Client: The target is the toxin YoeB from Candidatus Collierbacteria, and all residue numbers follow the two chains below.
Target sequence: MFTILPIDPEVIDQAKKHNLSKKFQKCCDLIVTNIVHPSLNVELMKPKQLEIYSFRIDRKYRALFLYQDNKQAIEIVAITVHYH
Starting binder: MEEMLEEIEERLEELLEQVSEDPENRRFRTMIRLLLRYVRAARESGDEIDPEEALKFYRLFEAAARNGSPEDRRKAARAFLDFIQEQ
Every structure and every binding effect we discuss is a computed prediction; none of these binders has been made or tested.

Client: The first mutant combines T30→A, R33→M and R78→I. In the starting binder, T30 on helix 2 lies against the target's E75 and hydrogen-bonds to it. R33, on the same helix, only grazes the target's Q68 and E75. R78 on helix 4 forms a salt bridge with the target's E10. Should I expect T30→A + R33→M + R78→I to boost binding?

Consultant: No, expect a steep decline, so the starting binder remains the running best. A30 merely brushes the target's L66 and Q68, and M33 has no lasting contact. I78 still rests against the target's E10, but without a charge to pair with it. R27 gains a salt bridge to the target's D8, and L34 reaches L50, yet neither rescues the prediction. The likely reason is the loss of polar and charged partners for E75 and E10, though the three substitutions can't be separated here.

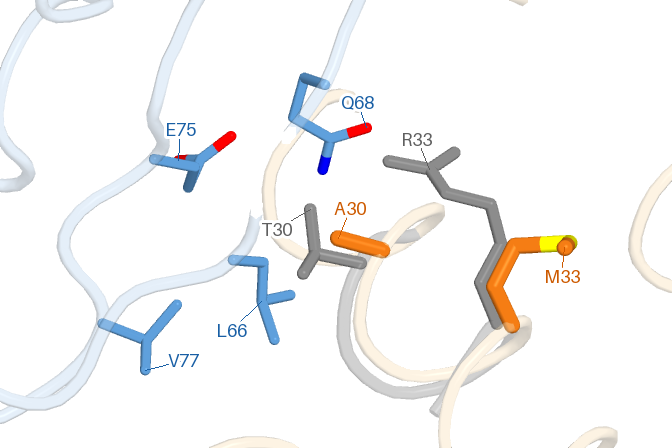
T30→A and R33→M in close-up, with the old side chains gray, the new ones orange and the target's L66, Q68, E75 and V77 blue. Throughout, dashed lines are the polar contacts of just the one model drawn; a bond that most other predictions lack is treated as absent in the text.

Client: Next, R37→N, A41→T and L81→Y, again on the starting binder. R37 on helix 2 lies along the target's L50 and hydrogen-bonds to its backbone. A41, further along that helix, touches the target's Q49. L81 on helix 4 covers the target's V77 and A78. Assume R37→N + A41→T + L81→Y were introduced. Is binding to the target predicted to drop?

Consultant: Yes, it's predicted to drop sharply, and the running best is unchanged. The model no longer settles on a reliable placement of the binder, so there are no new contacts worth reading. That also means the structure can't tell us which of the three substitutions does the damage.

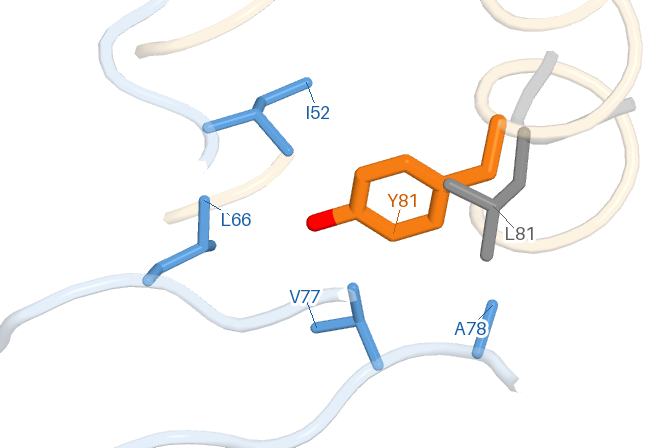
L81→Y in close-up, beside the target's I52, L66, V77 and A78.

Client: Still on the starting binder, the next mutant is R26→K with L81→I. R26 on helix 2 touches the target's L5, P6 and E75, with a hydrogen bond to the backbone of P6 and a salt bridge to E75. L81 sits on V77 and A78, as before. True or false: compared with the running best, R26→K + L81→I changes binding to the target very little.

Consultant: True; the predicted binding is about the same, and neither substitution is carried forward. K26 keeps the salt bridge to the target's E75 but gives up the other contacts, while I81 shifts to the target's L64. A plausible reading is that both swaps preserve the essential character: positive charge at 26, a greasy side chain at 81.

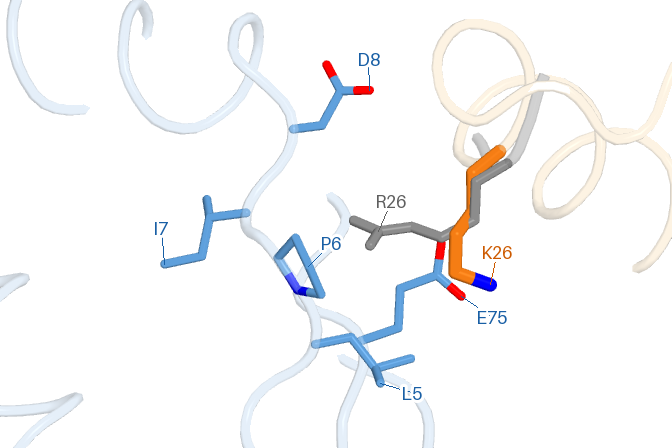
R26→K in close-up, near the target's L5, P6, I7, D8 and E75.

Client: Now L34→V with Y38→F, both on helix 2 of the starting binder. L34 fits against the target's I52 and L66, and Y38 lies on L50. Should I expect L34→V + Y38→F to boost binding?

Consultant: Yes, a boost is predicted. This mutant becomes the running best, so V34 and F38 are carried forward. V34 now touches the target's L50 and I52, and F38 stays on L50. Around them, R27 gains a salt bridge to the target's D8 and a contact with V77, and T30 reaches L66. Some contacts go the other way: R26 loses its salt bridge to E75, and M31 lets go of V77. One likely factor is that F38 drops a hydroxyl that had no recorded polar partner on the target, but the pair was tried only together.

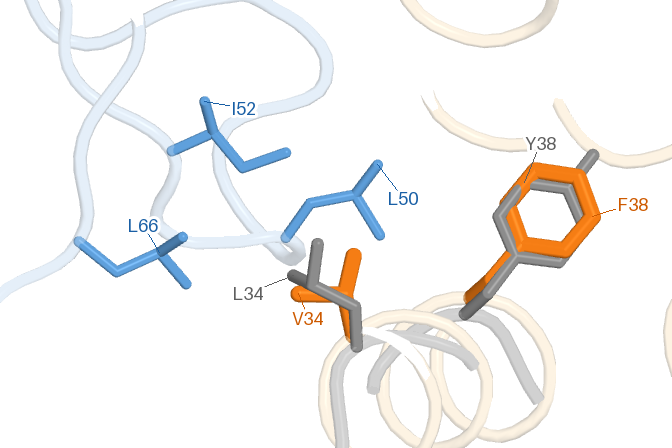
L34→V and Y38→F in close-up, facing the target's L50, I52 and L66.

Client: On that new running best, consider R37→Q and R78→K. R37 now spans the target's Q49, L50 and E51, with a hydrogen bond to the backbone of L50 and a salt bridge to E51. R78 still pairs with the target's E10. Assume R37→Q + R78→K were introduced. Is binding to the target predicted to drop?

Consultant: Yes, predicted to drop, so both arginines stay. Q37 keeps L50 and hydrogen-bonds to the backbone of Q49, but it has no charge to offer E51. K78 is still positive, yet it holds no lasting contact with the target. R26 regains its salt bridge to E75, while R27 loses the one to D8. The probable cause is the loss of salt bridges to E51 and E10, in a share we can't divide.

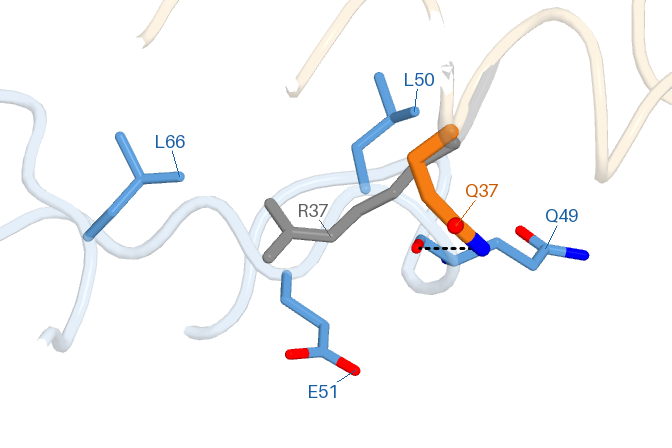
R37→Q in close-up, by the target's Q49, L50, E51 and L66.

Client: Next come R27→Y and T30→M on helix 2. R27 touches the target's D8, E10 and V77, forms salt bridges with both acids and hydrogen-bonds to the backbone of V77. T30 lies against L66 and E75, with a hydrogen bond to E75. True or false: compared with the running best, R27→Y + T30→M changes binding to the target very little.

Consultant: False; binding is predicted to deteriorate badly, and the running best stands. Y27 retains only the target's V77. M30 still covers L66 and E75, but its hydrogen bond is gone. The likely reason is that uncharged side chains leave acidic D8 and E10, and polar E75, without their former partners. Since the two came together, neither can be blamed alone.

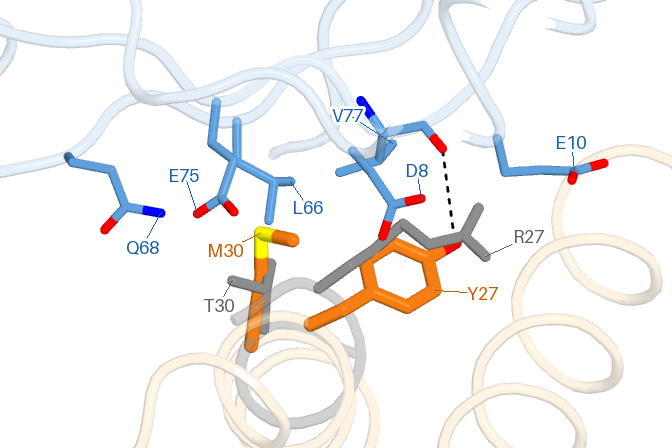
T30→M and R27→Y in close-up, around the target's D8, E10, L66, Q68, E75 and V77.

Client: Let's return to position 26 on the running best: R26→K, now with E48→K. R26 touches the target's P6 and E75. E48, in a loop, just grazes the target's Q49. Should I expect R26→K + E48→K to boost binding?

Consultant: No, expect a decline; R26 and E48 are kept. K26 actually looks well placed, touching the target's L5 and E75 and forming a salt bridge with E75. K48 has no steady contact, and R27 loses its salt bridge to D8. These contacts don't clearly explain the predicted loss, particularly as lysine at 26 was tolerated earlier in different company.

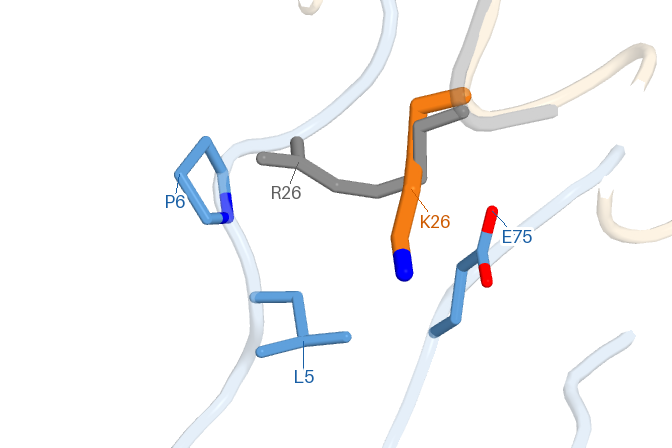
R26→K in close-up, with the target's L5, P6 and E75.

Client: The next mutant has F38→H on helix 2 and L81→M on helix 4. F38 lies on the target's L50, and L81 on V77. Assume F38→H + L81→M were introduced. Is binding to the target predicted to drop?

Consultant: Yes, a drop is predicted, so F38 and L81 remain. H38 still reaches the target's L50, whereas M81 only skims I52, L64, V77 and A78. R27 also loses its salt bridge to D8, and I84 its contact with I52. Histidine is more polar than phenylalanine, which may suit a leucine less well, but M81 could equally contribute.

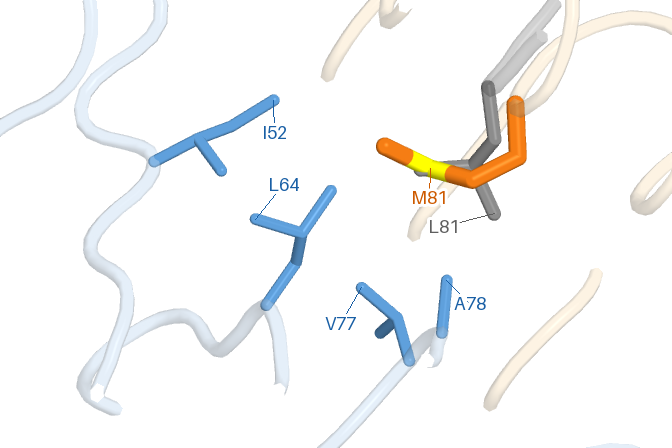
L81→M in close-up, near the target's I52, L64, V77 and A78.

Client: Three substitutions on helix 4 follow: A76→V, L81→I and Q85→L. A76 has no steady contact with the target. L81 covers V77, and Q85 touches L64 and T80 with a hydrogen bond to T80. True or false: compared with the running best, A76→V + L81→I + Q85→L changes binding to the target very little.

Consultant: True; predicted binding stays about level, and none of the three is adopted. V76 remains out of contact, I81 covers the target's V77 and A78, and L85 holds L64 and T80 without the hydrogen bond. The greasy contact at 85 may make up for the lost polar one.

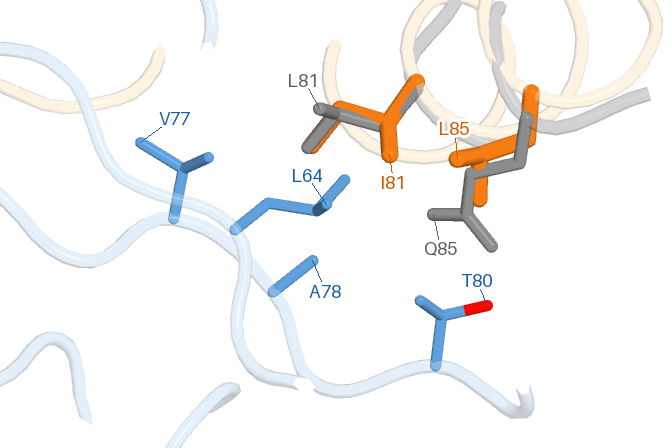
Q85→L and L81→I in close-up, against the target's L64, V77, A78 and T80.

Client: Now F38→L, R78→I and L81→N on the running best. F38 sits on the target's L50, R78 forms its salt bridge with E10, and L81 covers V77. Should I expect F38→L + R78→I + L81→N to boost binding?

Consultant: No, expect a large decline, with the running best unchanged. L38 keeps the target's L50, and I78 lies on E10 without pairing its charge. N81 gains a hydrogen bond to the backbone of V77 but no longer covers that residue. Losing the salt bridge at 78 and the greasy side chain at 81 probably both matter, though the prediction doesn't split them.

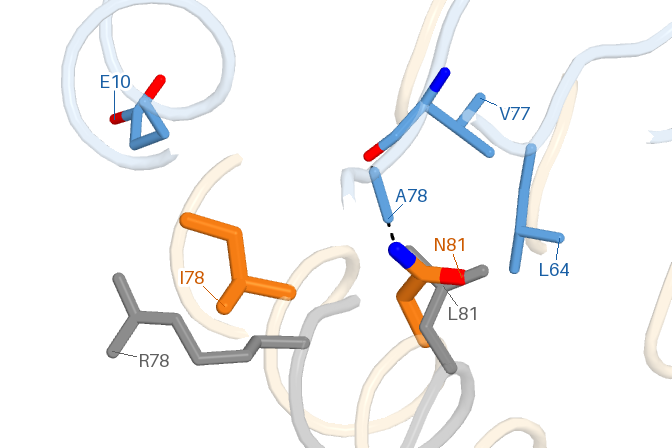
L81→N and R78→I in close-up, by the target's E10, L64, V77 and A78.

Client: The next mutant joins E10→R, A41→Y and R74→N. The binder's own E10, on helix 1, has no steady contact with the target. A41 on helix 2 touches the target's Q49, and R74 on helix 4 grazes the target's E10. Assume E10→R + A41→Y + R74→N were introduced. Is binding to the target predicted to drop?

Consultant: No, it's predicted to rise. This is the new running best, carrying R10, Y41 and N74 along with V34 and F38. Y41 spreads over the target's P47 and Q49, and N74 rests on the target's E10 with a hydrogen bond to it. R10 stays clear of the target. M31 regains V77, V34 reaches L66 and L81 moves to L64, while R27 loses its salt bridge to D8 and F38 its contact with L50. The larger aromatic surface at 41 is a likely contributor, but the gain belongs to the trio.

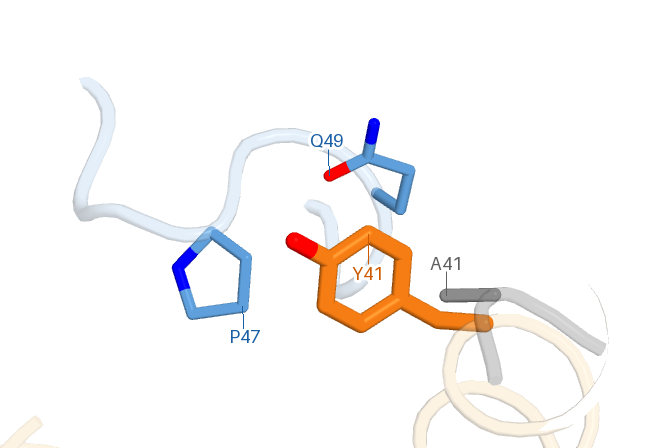
A41→Y in close-up, beside the target's P47 and Q49.

Client: On this running best, take R59→K on helix 3, with L81→I and E86→T on helix 4. R59 and E86 don't contact the target steadily; L81 lies on L64. True or false: compared with the running best, R59→K + L81→I + E86→T changes binding to the target very little.

Consultant: True; little change is predicted, and the running best stays as it is. K59 and T86 remain out of contact, and I81 just skims the target's L64 and A78. Q85 picks up Y83. Isoleucine is as greasy as leucine, which probably explains why the swap is tolerated.

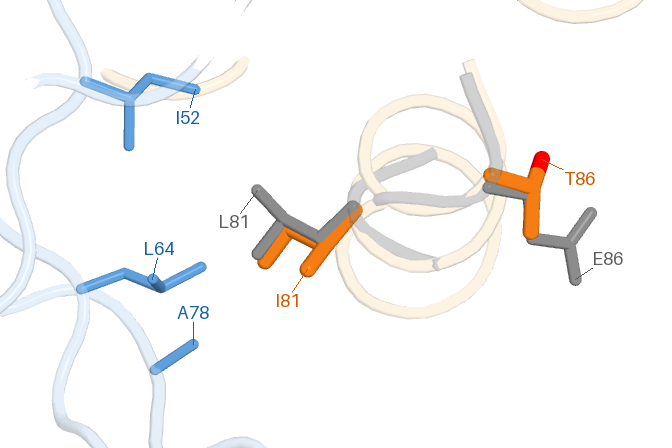
L81→I and E86→T in close-up, near the target's I52, L64 and A78.

Client: What about D22→T, in a loop, with E62→A on helix 3? Neither original residue has steady contact with the target. Should I expect D22→T + E62→A to boost binding?

Consultant: No, expect no real change, and neither is carried forward. T22 and A62 are also out of contact, so these charge removals probably happen too far from the target to matter.

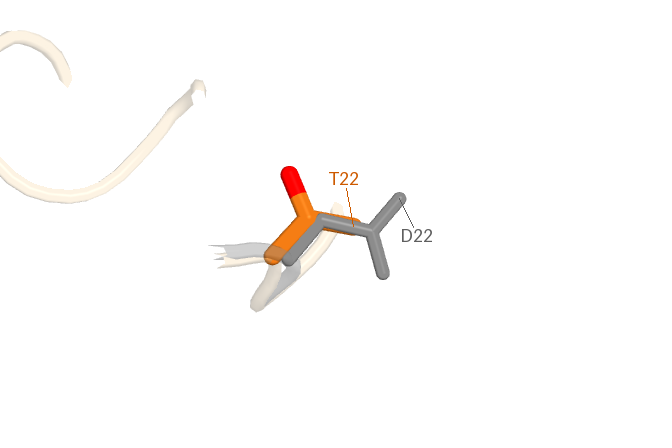
D22→T in close-up, with no target residue close enough to be drawn.

Client: Next, E52→A and E62→A on helix 3, plus Q85→L on helix 4. The two glutamates have no steady contact. Q85 touches the target's M45 and T80, with a hydrogen bond to T80. Assume E52→A + E62→A + Q85→L were introduced. Is binding to the target predicted to drop?

Consultant: No, it's predicted to stay about level, leaving the running best in place. Both alanines stay out of contact. L85 keeps T80 but loses M45 and the hydrogen bond, so that bond probably adds little here.

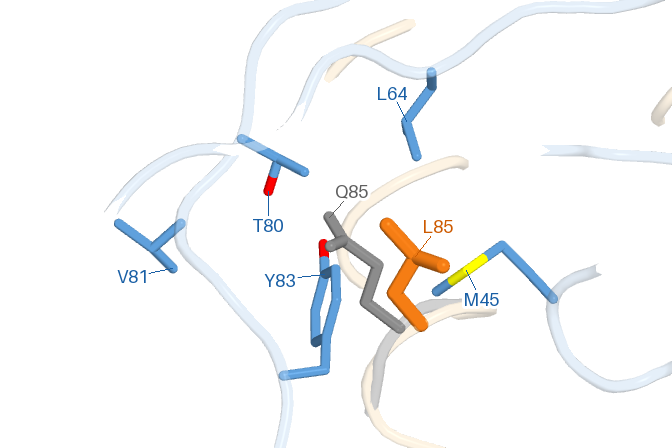
Q85→L in close-up, around the target's M45, L64, T80, V81 and Y83.

Client: Then three on helix 4: L81→I, F83→H and Q85→L. L81 lies on the target's L64, F83 touches nothing steadily, and Q85 has the same M45 and T80 contacts. True or false: compared with the running best, L81→I + F83→H + Q85→L changes binding to the target very little.

Consultant: True; predicted binding is about the same, and the running best is retained. I81 grazes the target's L64 and A78, H83 makes no steady contact, and L85 lies on T80 and Y83. Positions 81 and 85 both stay greasy, which likely suits this patch.

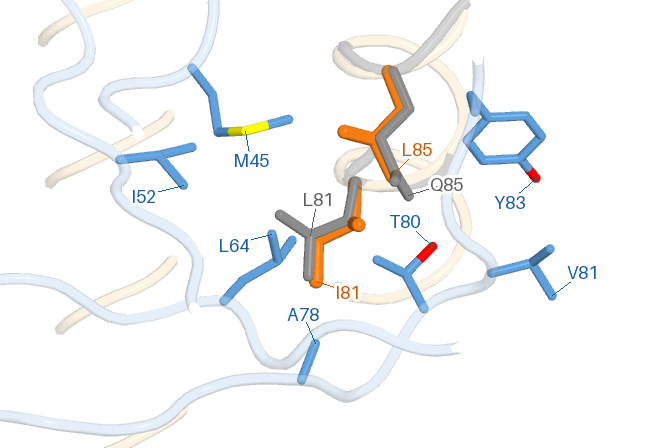
Q85→L and L81→I in close-up, facing the target's M45, I52, L64, A78, T80, V81 and Y83.

Client: And S20→A, in a loop, with L81→I? S20 has no steady contact, and L81 lies on the target's L64. Should I expect S20→A + L81→I to boost binding?

Consultant: No, expect no real change; the running best is kept. A20 stays out of contact, and I81 again only skims the target's L64 and A78. As before, one greasy side chain replacing another is the likely reason.

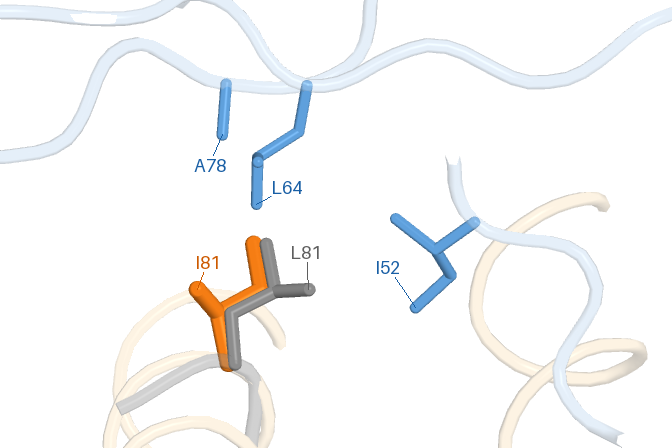
L81→I in close-up, by the target's I52, L64 and A78.

Client: Which design is the overall best, then?

Consultant: The mutant with E10→R, L34→V, Y38→F, A41→Y and R74→N relative to the start. It is predicted to bind better than the starting binder.
Final binder: MEEMLEEIERRLEELLEQVSEDPENRRFRTMIRVLLRFVRYARESGDEIDPEEALKFYRLFEAAARNGSPEDRNKAARAFLDFIQEQ

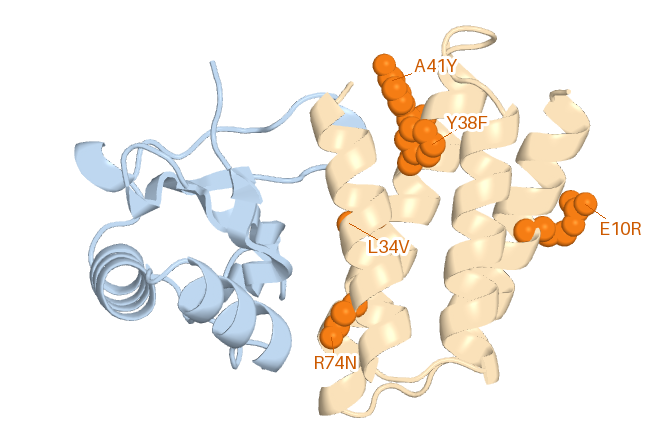
The whole final complex, with the target pale blue, the binder pale orange and the side chains that differ from the start shown as orange spheres.

Client: So what does this target want from a binder?

Consultant: The predictions favor a helix 2 that brings positive charge to the target's acids and greasy side chains to the surface between them. Arginine is favored at 27, near D8 and E10, and at 37, near L50 and E51; every mutant that replaced either is predicted to be weaker, always with other substitutions present. T30 is favored for its hydrogen bond to E75, since the mutants with alanine or methionine there both fall far. Position 26 wants a positive charge facing E75, but the evidence on lysine is mixed.

Between those, V34 and F38 suit the patch around L50, I52 and L66, and Y41 suits P47 and Q49. Their support comes from combined gains.

On helix 4, keep R78: isoleucine and lysine appear only in mutants predicted to be weaker. N74 can engage the target's E10. Position 81 wants leucine or isoleucine; tyrosine, methionine and asparagine all appear in losing combinations. Position 85 accepts glutamine or leucine.

Avoid stripping charge or hydrogen bonds from side chains that face the target's acids, and avoid polar replacements on the greasy patch. Don't expect much from substitutions that never reach the target, such as those at 20, 22, 52, 59 and 62.